The target was a bacterial four-helix bundle protein. Its site was a mostly helical surface, with aliphatic and aromatic side chains lying beside several glutamates.

Target sequence: MTNSVIVNKSFNFALDIIRTYHFIRCKKREFILSKQLLRAGTSIRANVREDFGGEFRKDFGHKMNIALKEANETEYWIELLIASSYLEDEVANEMLNKCKELCKILNSIVRKVRETQEVQDA

Starting nanobody (VHH): QLQLVESGGGLVQAGGSLRLSCTASGSSSPGGWFRQGPGKEREFVAYIIDELGFLYYADSVKGRFTISRDNAKNTLYLQMNSLKSEDTAVYYCAAYRRSNPPKLVWGKGTRVTVSS

Co-folded model of the target and the binder:
Amino acid sequence: MTNSVIVNKSFNFALDIIRTYHFIRCKKREFILSKQLLRAGTSIRANVREDFGGEFRKDFGHKMNIALKEANETEYWIELLIASSYLEDEVANEMLNKCKELCKILNSIVRKVRETQEVQDA
Amino acid sequence: QLQLVESGGGLVQAGGSLRLSCTASGSSSPGGWFRQGPGKEREFVAYIIDELGFLYYADSVKGRFTISRDNAKNTLYLQMNSLKSEDTAVYYCAAYRRSNPPKLVWGKGTRVTVSS
């Protein structure tokens, strides 16, 4: 899977997060949980990097691991907002599925970086 | 089977304090408090997320309410200080159950009435 795919998906997801934040704030008048969703959800793209290899590979791996952590946190916030009825099931379910996809992609990238480093250290 | 048993509600004068407790019988831990005032929709009050104890509070209770958890007793607490008439509500303990769709398991609630 190429880095350009994760860049595009995480950017489009950040736009979905911003729209959802405005919905919860304006229509549900909830401000605390929605802020956490906004921070975590937009931070996924903010930490996504391209792999330039060599000395930059450790920074790439570090940043992608942060993006993965933010994606996992975002998944939790979406689930909590659904469970507490601040989000509607159908629209929220689509966003939850996109978040799970990001988690899978990022986990695969982080795992591949770790495997490469383990071979180099052996 | 997860069961949530709430206690500590009651009648209190404005400016007073109450401590709510929620004990879970089962493997799940309670994570938060919600409330429903007269004629209002249920609203978020406070929540603990992750094992490090990150805490979140609704703006209306920040600085007055403190959420805490005793993992040994599987008990969640809500210390409510400087109570206002606006805090009058039924307070519900909640535990998150991962499902499709995602659901909270709720206690029966404990009533808090703040008189002026």
């Amino acid at each position: 899977m190429t880095n350009s795919v994760i860049v595009n998906k995480s950017f489009n997801f950040a736009l979905d997060i911003i729209r959802t934040y405005h919905f919860i704030r304006c229509k549900k008048r909830e401000f605390i949980l929605s802020k956490q969703l906004l921070r975590a959800g937009t931070s996924i793209r903010a930490n996504v990097r391209e792999d330039f290899g060599g000395e930059f590979r450790k920074d790439f791996g570090h940043k992608m691991n942060i993006a993965l952590k933010e994606a996992n946190e975002t998944e939790y916030w979406i689930e909590l907002l659904i469970a507490s009825s601040y989000l509607e099931d159908e629209v929220a379910n689509e966003m939850l599925n996109k978040c799970k996809e990001l988690c899978k992609i990022l986990n695969s990238i982080v795992r591949k970086v770790r495997e490469t480093q383990e071979v180099q250290d052996a | 089977q997860l069961q949530l048993v709430e206690s500590g509600g009651g009648l209190v004068q404005a400016g007073g304090s109450l401590r709510l407790s929620c004990t879970a019988s089962g493997s799940s831990s309670p994570g938060g408090w919600f409330r429903q005032g007269p004629g209002k929709e249920r609203e978020f009050v406070a929540y603990i997320i992750d094992e490090l104890g990150f805490l979140y509070y609704a703006d209306s209770v920040k600085g007055r309410f403190t959420i805490s958890r005793d993992n040994a007793k599987n008990t969640l607490y809500l210390q409510m200080n400087s109570l206002k008439s606006e805090d009058t509500a039924v307070y519900y303990c909640a535990a998150y159950r991962r499902s499709n769709p995602p659901k909270l398991v709720w206690g029966k609630g404990t009533r808090v009435t703040v008189s002026s």

Numbering runs sequentially along each chain, not by an antibody scheme. The site included target Ile32, Leu33 and Gln36 on one helix, the stretch from Glu73 to Ser84 on another, and Tyr86 in the following loop. All structures and binding effects here were computed, and experiments might show something different.

## Step 1: Tyr96Phe

Following Tyr96Phe, in the nanobody's CDR3 loop, predicted binding was greatly enhanced over the start. The tyrosine had rested against target Tyr76, Glu79 and Ala83 and hydrogen-bonded to Glu79. Phenylalanine gave up that bond, kept the packing and added target Leu80, while binder Arg98 gained contact with target Tyr76. This patch apparently preferred a wholly apolar ring. The variant became the current lead.

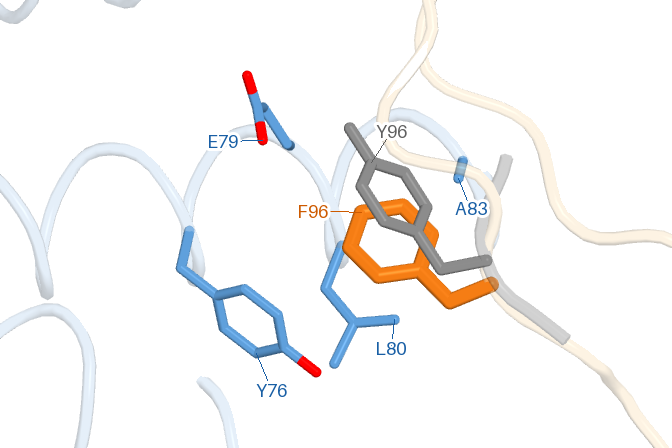
Tyr96Phe, with the old side chain in gray, the new one in orange, and target Tyr76, Glu79, Leu80 and Ala83 in blue. These views use one predicted model apiece and draw its polar contacts as dashes; the text goes by what most predictions agree on, which may be fewer bonds.

## Step 2: Phe96Trp

Placed in the current lead, Phe96Trp seemed highly unfavorable to predicted binding. Phenylalanine had fitted among target Tyr76, Glu79, Leu80 and Ala83, but the tryptophan variant could not be placed reliably. The larger indole may have been too bulky for that space, and Phe96 stayed.

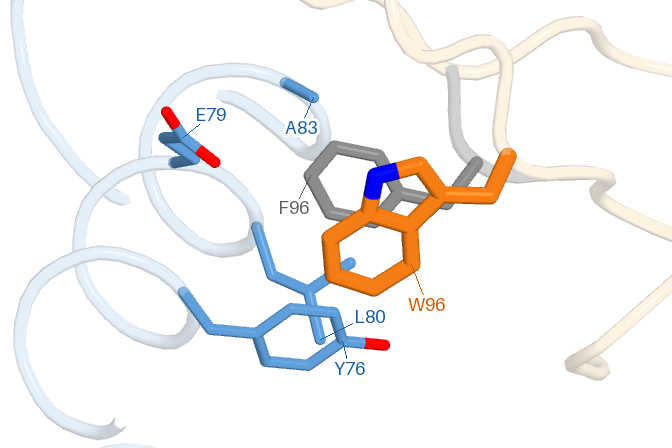
Phe96Trp laid onto the earlier design's pose, with target Tyr76, Glu79, Leu80 and Ala83.

## Step 3: Pro102Ser

What Pro102Ser produced was much weaker predicted binding. This CDR3 proline had leaned on target Glu79 and Ile82, and with serine no dependable complex emerged. Proline offers an apolar ring and restrains the backbone, so its loss could have cost packing, loop shape or both. The lead kept Pro102.

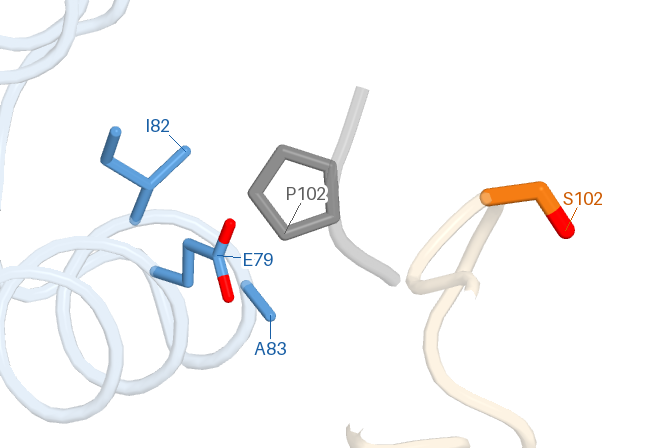
Pro102Ser superposed on the earlier pose, with target Glu79, Ile82 and Ala83.

## Step 4: Phe96Arg

After Phe96Arg, computed binding was sharply reduced, and the mutation was dropped. There was no trustworthy pose to inspect, but a flexible, charged chain was presumably a poor substitute for a ring against target Leu80 and Ala83, even with the acidic Glu79 nearby.

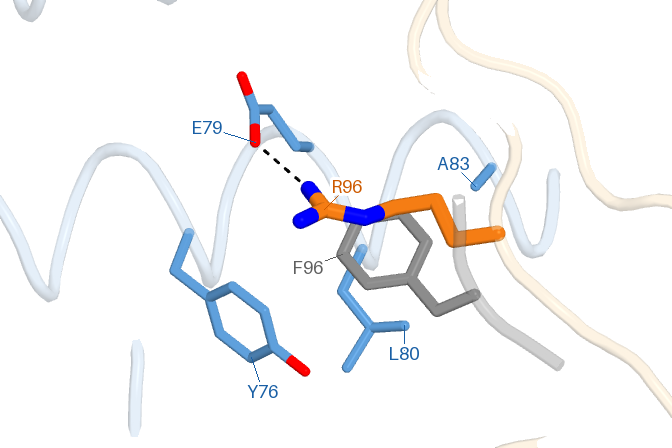
Phe96Arg beside target Tyr76, Glu79, Leu80 and Ala83.

## Step 5: Lys103Val

Lys103Val appeared unfavorable to modelled binding and was not kept. At this CDR3 position, lysine and valine alike only grazed target Ala83, so the contacts did not explain the loss.

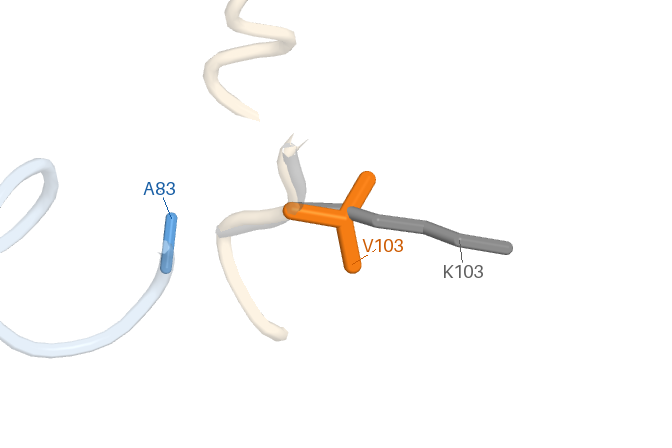
Lys103Val with target Ala83.

## Step 6: Phe96Val

Phe96Val produced far weaker predicted binding, leaving the lead unchanged. The variant had no convincing placement on the target. Valine is apolar but short and branched, and it probably could not span the surface from target Tyr76 to Ala83 as the ring had.

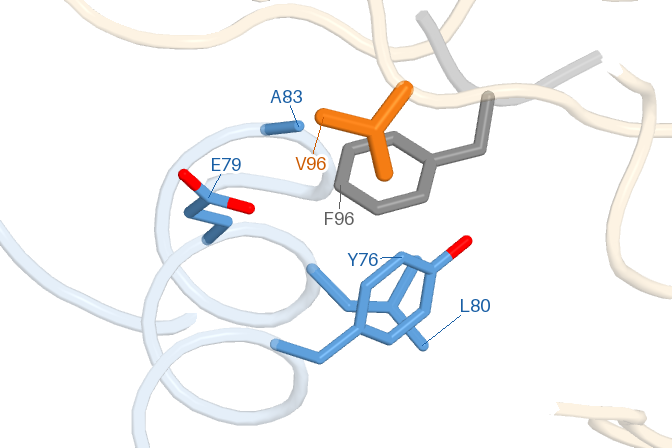
Phe96Val among target Tyr76, Glu79, Leu80 and Ala83.

## Step 7: Phe96Glu

Following Phe96Glu, expected binding fell steeply, and Phe96 was retained. The bound arrangement was uncertain. In the lead's pose, the new carboxylate would have sat near target Glu79 and the apolar Leu80, risking both charge repulsion and the cost of shedding water.

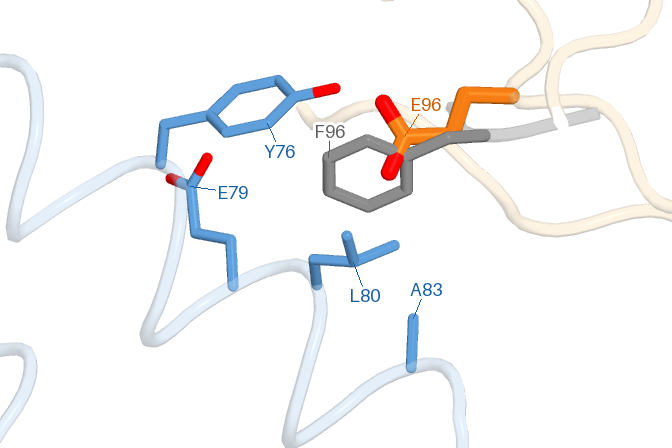
Phe96Glu laid onto the earlier pose, with target Tyr76, Glu79, Leu80 and Ala83.

## Step 8: Lys103Phe

In the current lead, Lys103Phe seemed favorable to predicted binding. Like lysine, phenylalanine merely brushed target Ala83, leaving no evident reason for the gain at the interface. Removing the charge was unlikely to be the whole explanation, since valine had done that too and fared worse. Phe103 was carried forward with Phe96.

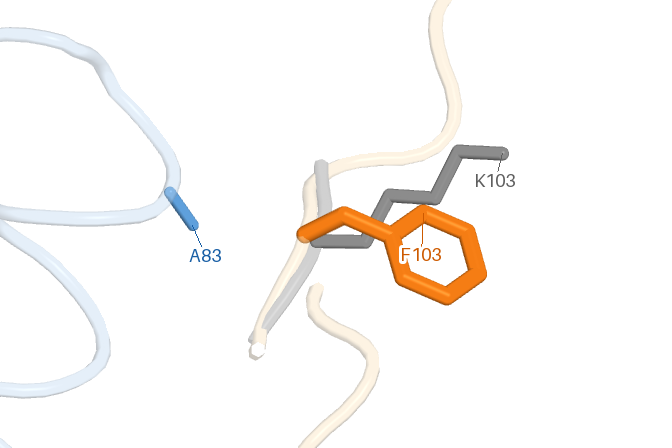
Lys103Phe with target Ala83.

## Step 9: Leu104Asp

What Leu104Asp gave was much weaker computed binding. The leucine, late in CDR3, had covered target Ala83 and Ser84 at the end of their helix, whereas the aspartate variant found no reliable pose. A short, charged group was probably ill suited to covering these small residues. Leu104 remained.

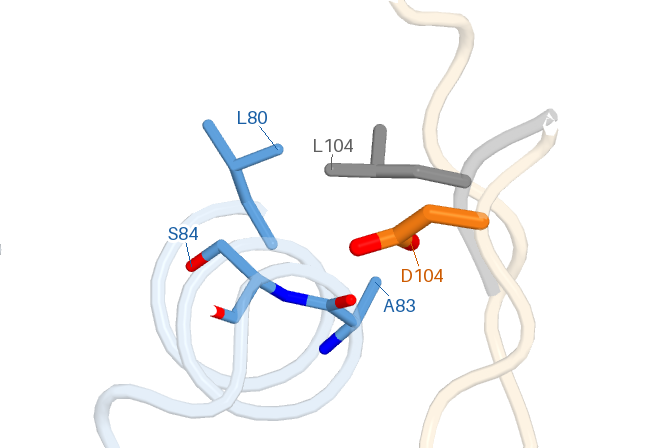
Leu104Asp superposed on the earlier pose, with target Leu80, Ala83 and Ser84.

## Step 10: Tyr56Gln

With Tyr56Gln, at the far edge of CDR2, predicted binding was greatly reduced. Tyrosine had bridged two target helices through Ile32, Gln36 and Trp77, while glutamine reached only Ile32. Binder Phe44 also lost its packing against target Tyr86, and binder Tyr47 its hydrogen bond to target Tyr76. New contacts from binder Leu52 to target Tyr76 and Trp77 did not compensate. The broad ring, which stayed in the lead, seemed to help seat the surrounding interface.

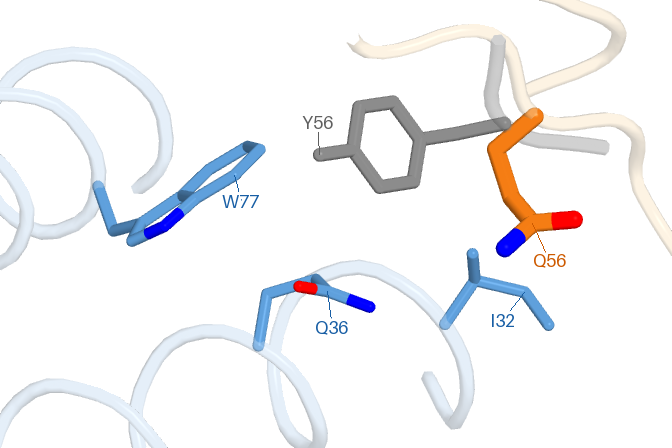
Tyr56Gln beside target Ile32, Gln36 and Trp77.

## Step 11: Tyr47Asn

Tyr47Asn, just before CDR2, appeared very unfavorable to modelled binding and was set aside. Tyrosine had lain against target Tyr76 and Leu80 and hydrogen-bonded to the former, but asparagine scarcely reached either. Binder Phe44 lost its backbone hydrogen bond and packing with target Tyr86, and target Ile32 exchanged contact with binder Tyr56 for binder Asp59. The short amide may have left a gap that unsettled its neighbors.

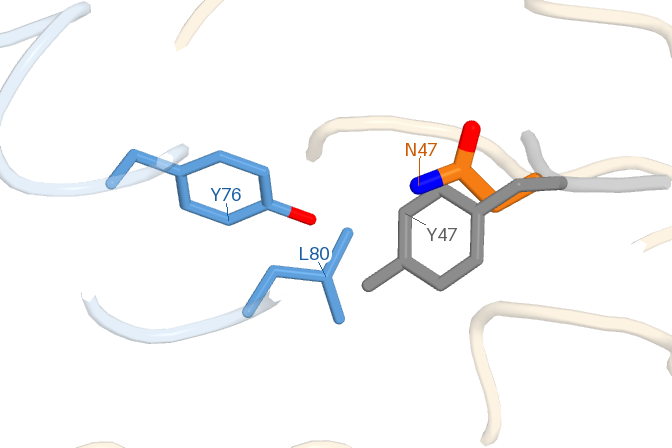
Tyr47Asn with target Tyr76 and Leu80.

## Step 12: Phe96Ser

The result of Phe96Ser was far weaker predicted binding, so the lead stood. No credible pose was obtained. Small, polar serine could presumably replace little of the ring's contact with target Tyr76, Glu79, Leu80 and Ala83.

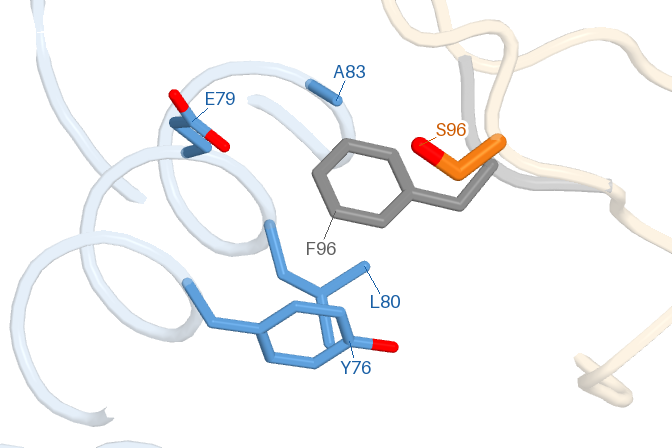
Phe96Ser laid onto the earlier pose, with target Tyr76, Glu79, Leu80 and Ala83.

## Step 13: Phe96Tyr

Following Phe96Tyr, which restored the starting residue, computed binding was strongly reduced. Tyrosine had hydrogen-bonded to target Glu79 in the starting design, but now, alongside binder Phe103, it gave no dependable pose. The result agreed with the first step in suggesting that the hydroxyl was a liability here, and Phe96 was kept.

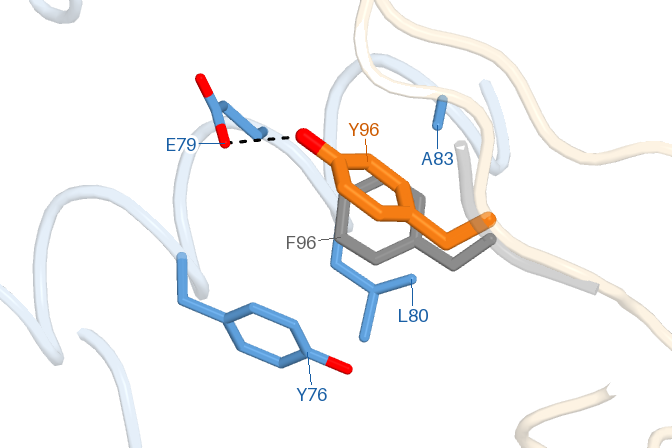
Phe96Tyr among target Tyr76, Glu79, Leu80 and Ala83.

## Step 14: Ile49Met

Introduced into CDR2 of the current lead, Ile49Met seemed favorable to predicted binding. In that lead, isoleucine had contacted only target Trp77, whereas methionine engaged both Tyr76 and Trp77. Its longer, unbranched chain and polarizable sulfur plausibly suited this aromatic pair. Met49 joined Phe96 and Phe103 in the lead.

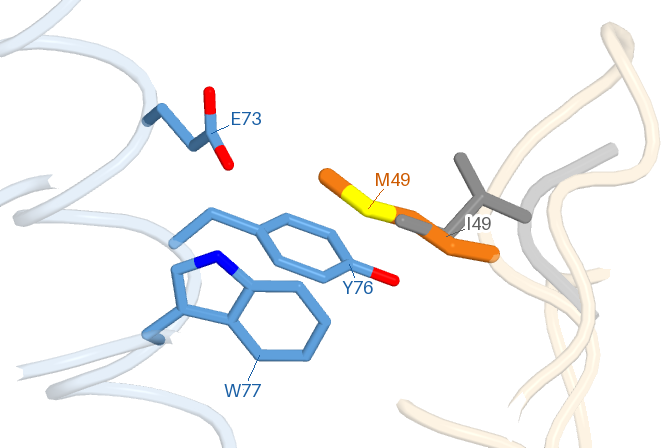
Ile49Met with target Glu73, Tyr76 and Trp77.

## Step 15: Phe96Trp

What Phe96Trp produced, this time alongside binder Met49 and Phe103, was much weaker modelled binding. Again no reliable complex replaced the phenylalanine's fit against the target helix. The mutations elsewhere had apparently not made the indole acceptable, and it was discarded.

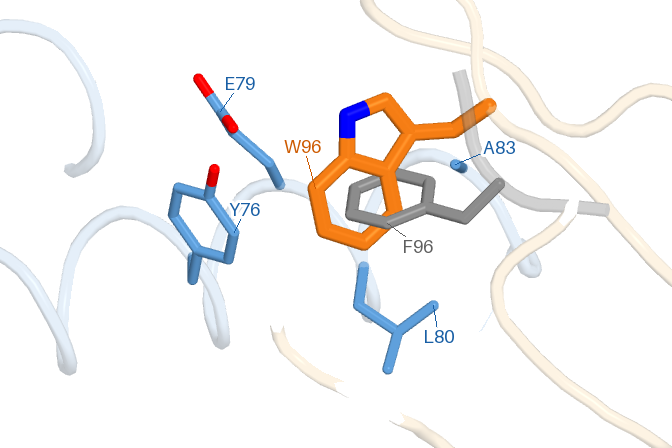
Phe96Trp beside target Tyr76, Glu79, Leu80 and Ala83.

## Step 16: Leu104Thr

After Leu104Thr, predicted binding dropped sharply. Threonine still touched target Ala83 and added a hydrogen bond to its backbone, but it lost leucine's contact with target Ser84. Together with the aspartate result, this suggested that apolar reach mattered more here than a polar bond. The lead kept Leu104.

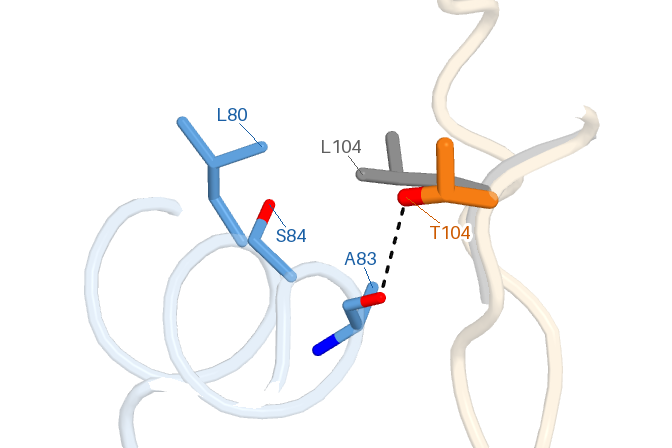
Leu104Thr with target Leu80, Ala83 and Ser84.

## Step 17: Tyr47Leu

Tyr47Leu seemed largely inconsequential for computed binding. Leucine gave up the hydrogen bond and packing with target Tyr76, but held on to target Leu80 and picked up Trp77. Hydrophobic contact could apparently stand in for what tyrosine had supplied. With no clear gain, Tyr47 stayed.

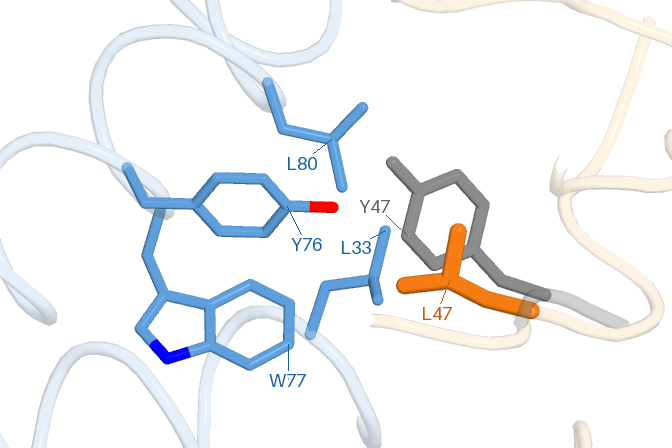
Tyr47Leu among target Leu33, Tyr76, Trp77 and Leu80.

## Step 18: Tyr47Gln

Tyr47Gln yielded far weaker predicted binding and was not adopted. Glutamine preserved the hydrogen bond to target Tyr76 and the contact with Leu80, yet no longer packed against Tyr76. The nanobody shifted, and its Tyr56 came away from target Ile32. Read with the leucine and asparagine variants, this pointed to hydrophobic bulk as the main need at position 47.

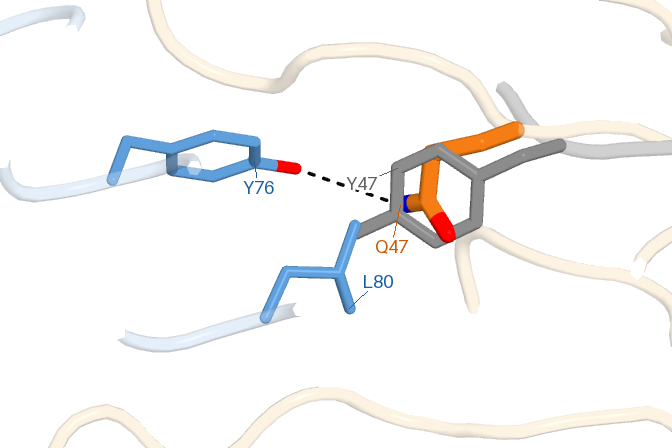
Tyr47Gln with target Tyr76 and Leu80.

## What the target wanted

The best design of the series was Ile49Met + Tyr96Phe + Lys103Phe. It was predicted to bind far better than the start, although confidence in its modelled interface was only moderate.

Final sequence: QLQLVESGGGLVQAGGSLRLSCTASGSSSPGGWFRQGPGKEREFVAYIMDELGFLYYADSVKGRFTISRDNAKNTLYLQMNSLKSEDTAVYYCAAFRRSNPPFLVWGKGTRVTVSS

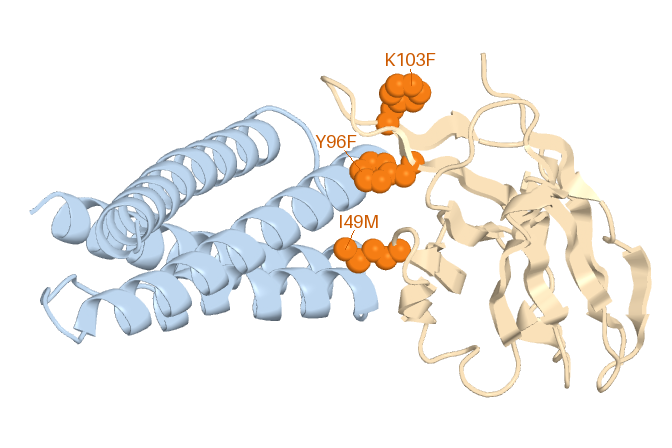
The whole final complex, with the target in pale blue, the binder in pale orange, and the side chains changed by Ile49Met + Tyr96Phe + Lys103Phe as orange spheres.

The predictions favored a largely apolar binder surface along the target helix from Tyr76 to Ser84. Binder position 96 wanted phenylalanine, and every larger, smaller, charged or hydroxylated alternative tried fared far worse. They also favored tyrosine or leucine at 47, methionine at 49 against target Tyr76 and Trp77, tyrosine at 56 across the two helices, and proline at 102 and leucine at 104 near the helix end. Phenylalanine was preferred at 103, for reasons the contacts did not reveal.

In the final model, binder Phe34 met target Ser84, binder Phe44 met target Ile32, Leu33 and Tyr86, and binder Arg98 formed a salt bridge with target Glu79, but none of these was tested by mutation. Above all, the predictions argued against trading well-fitted packing residues for polar or charged ones, even when the replacement offered a hydrogen bond.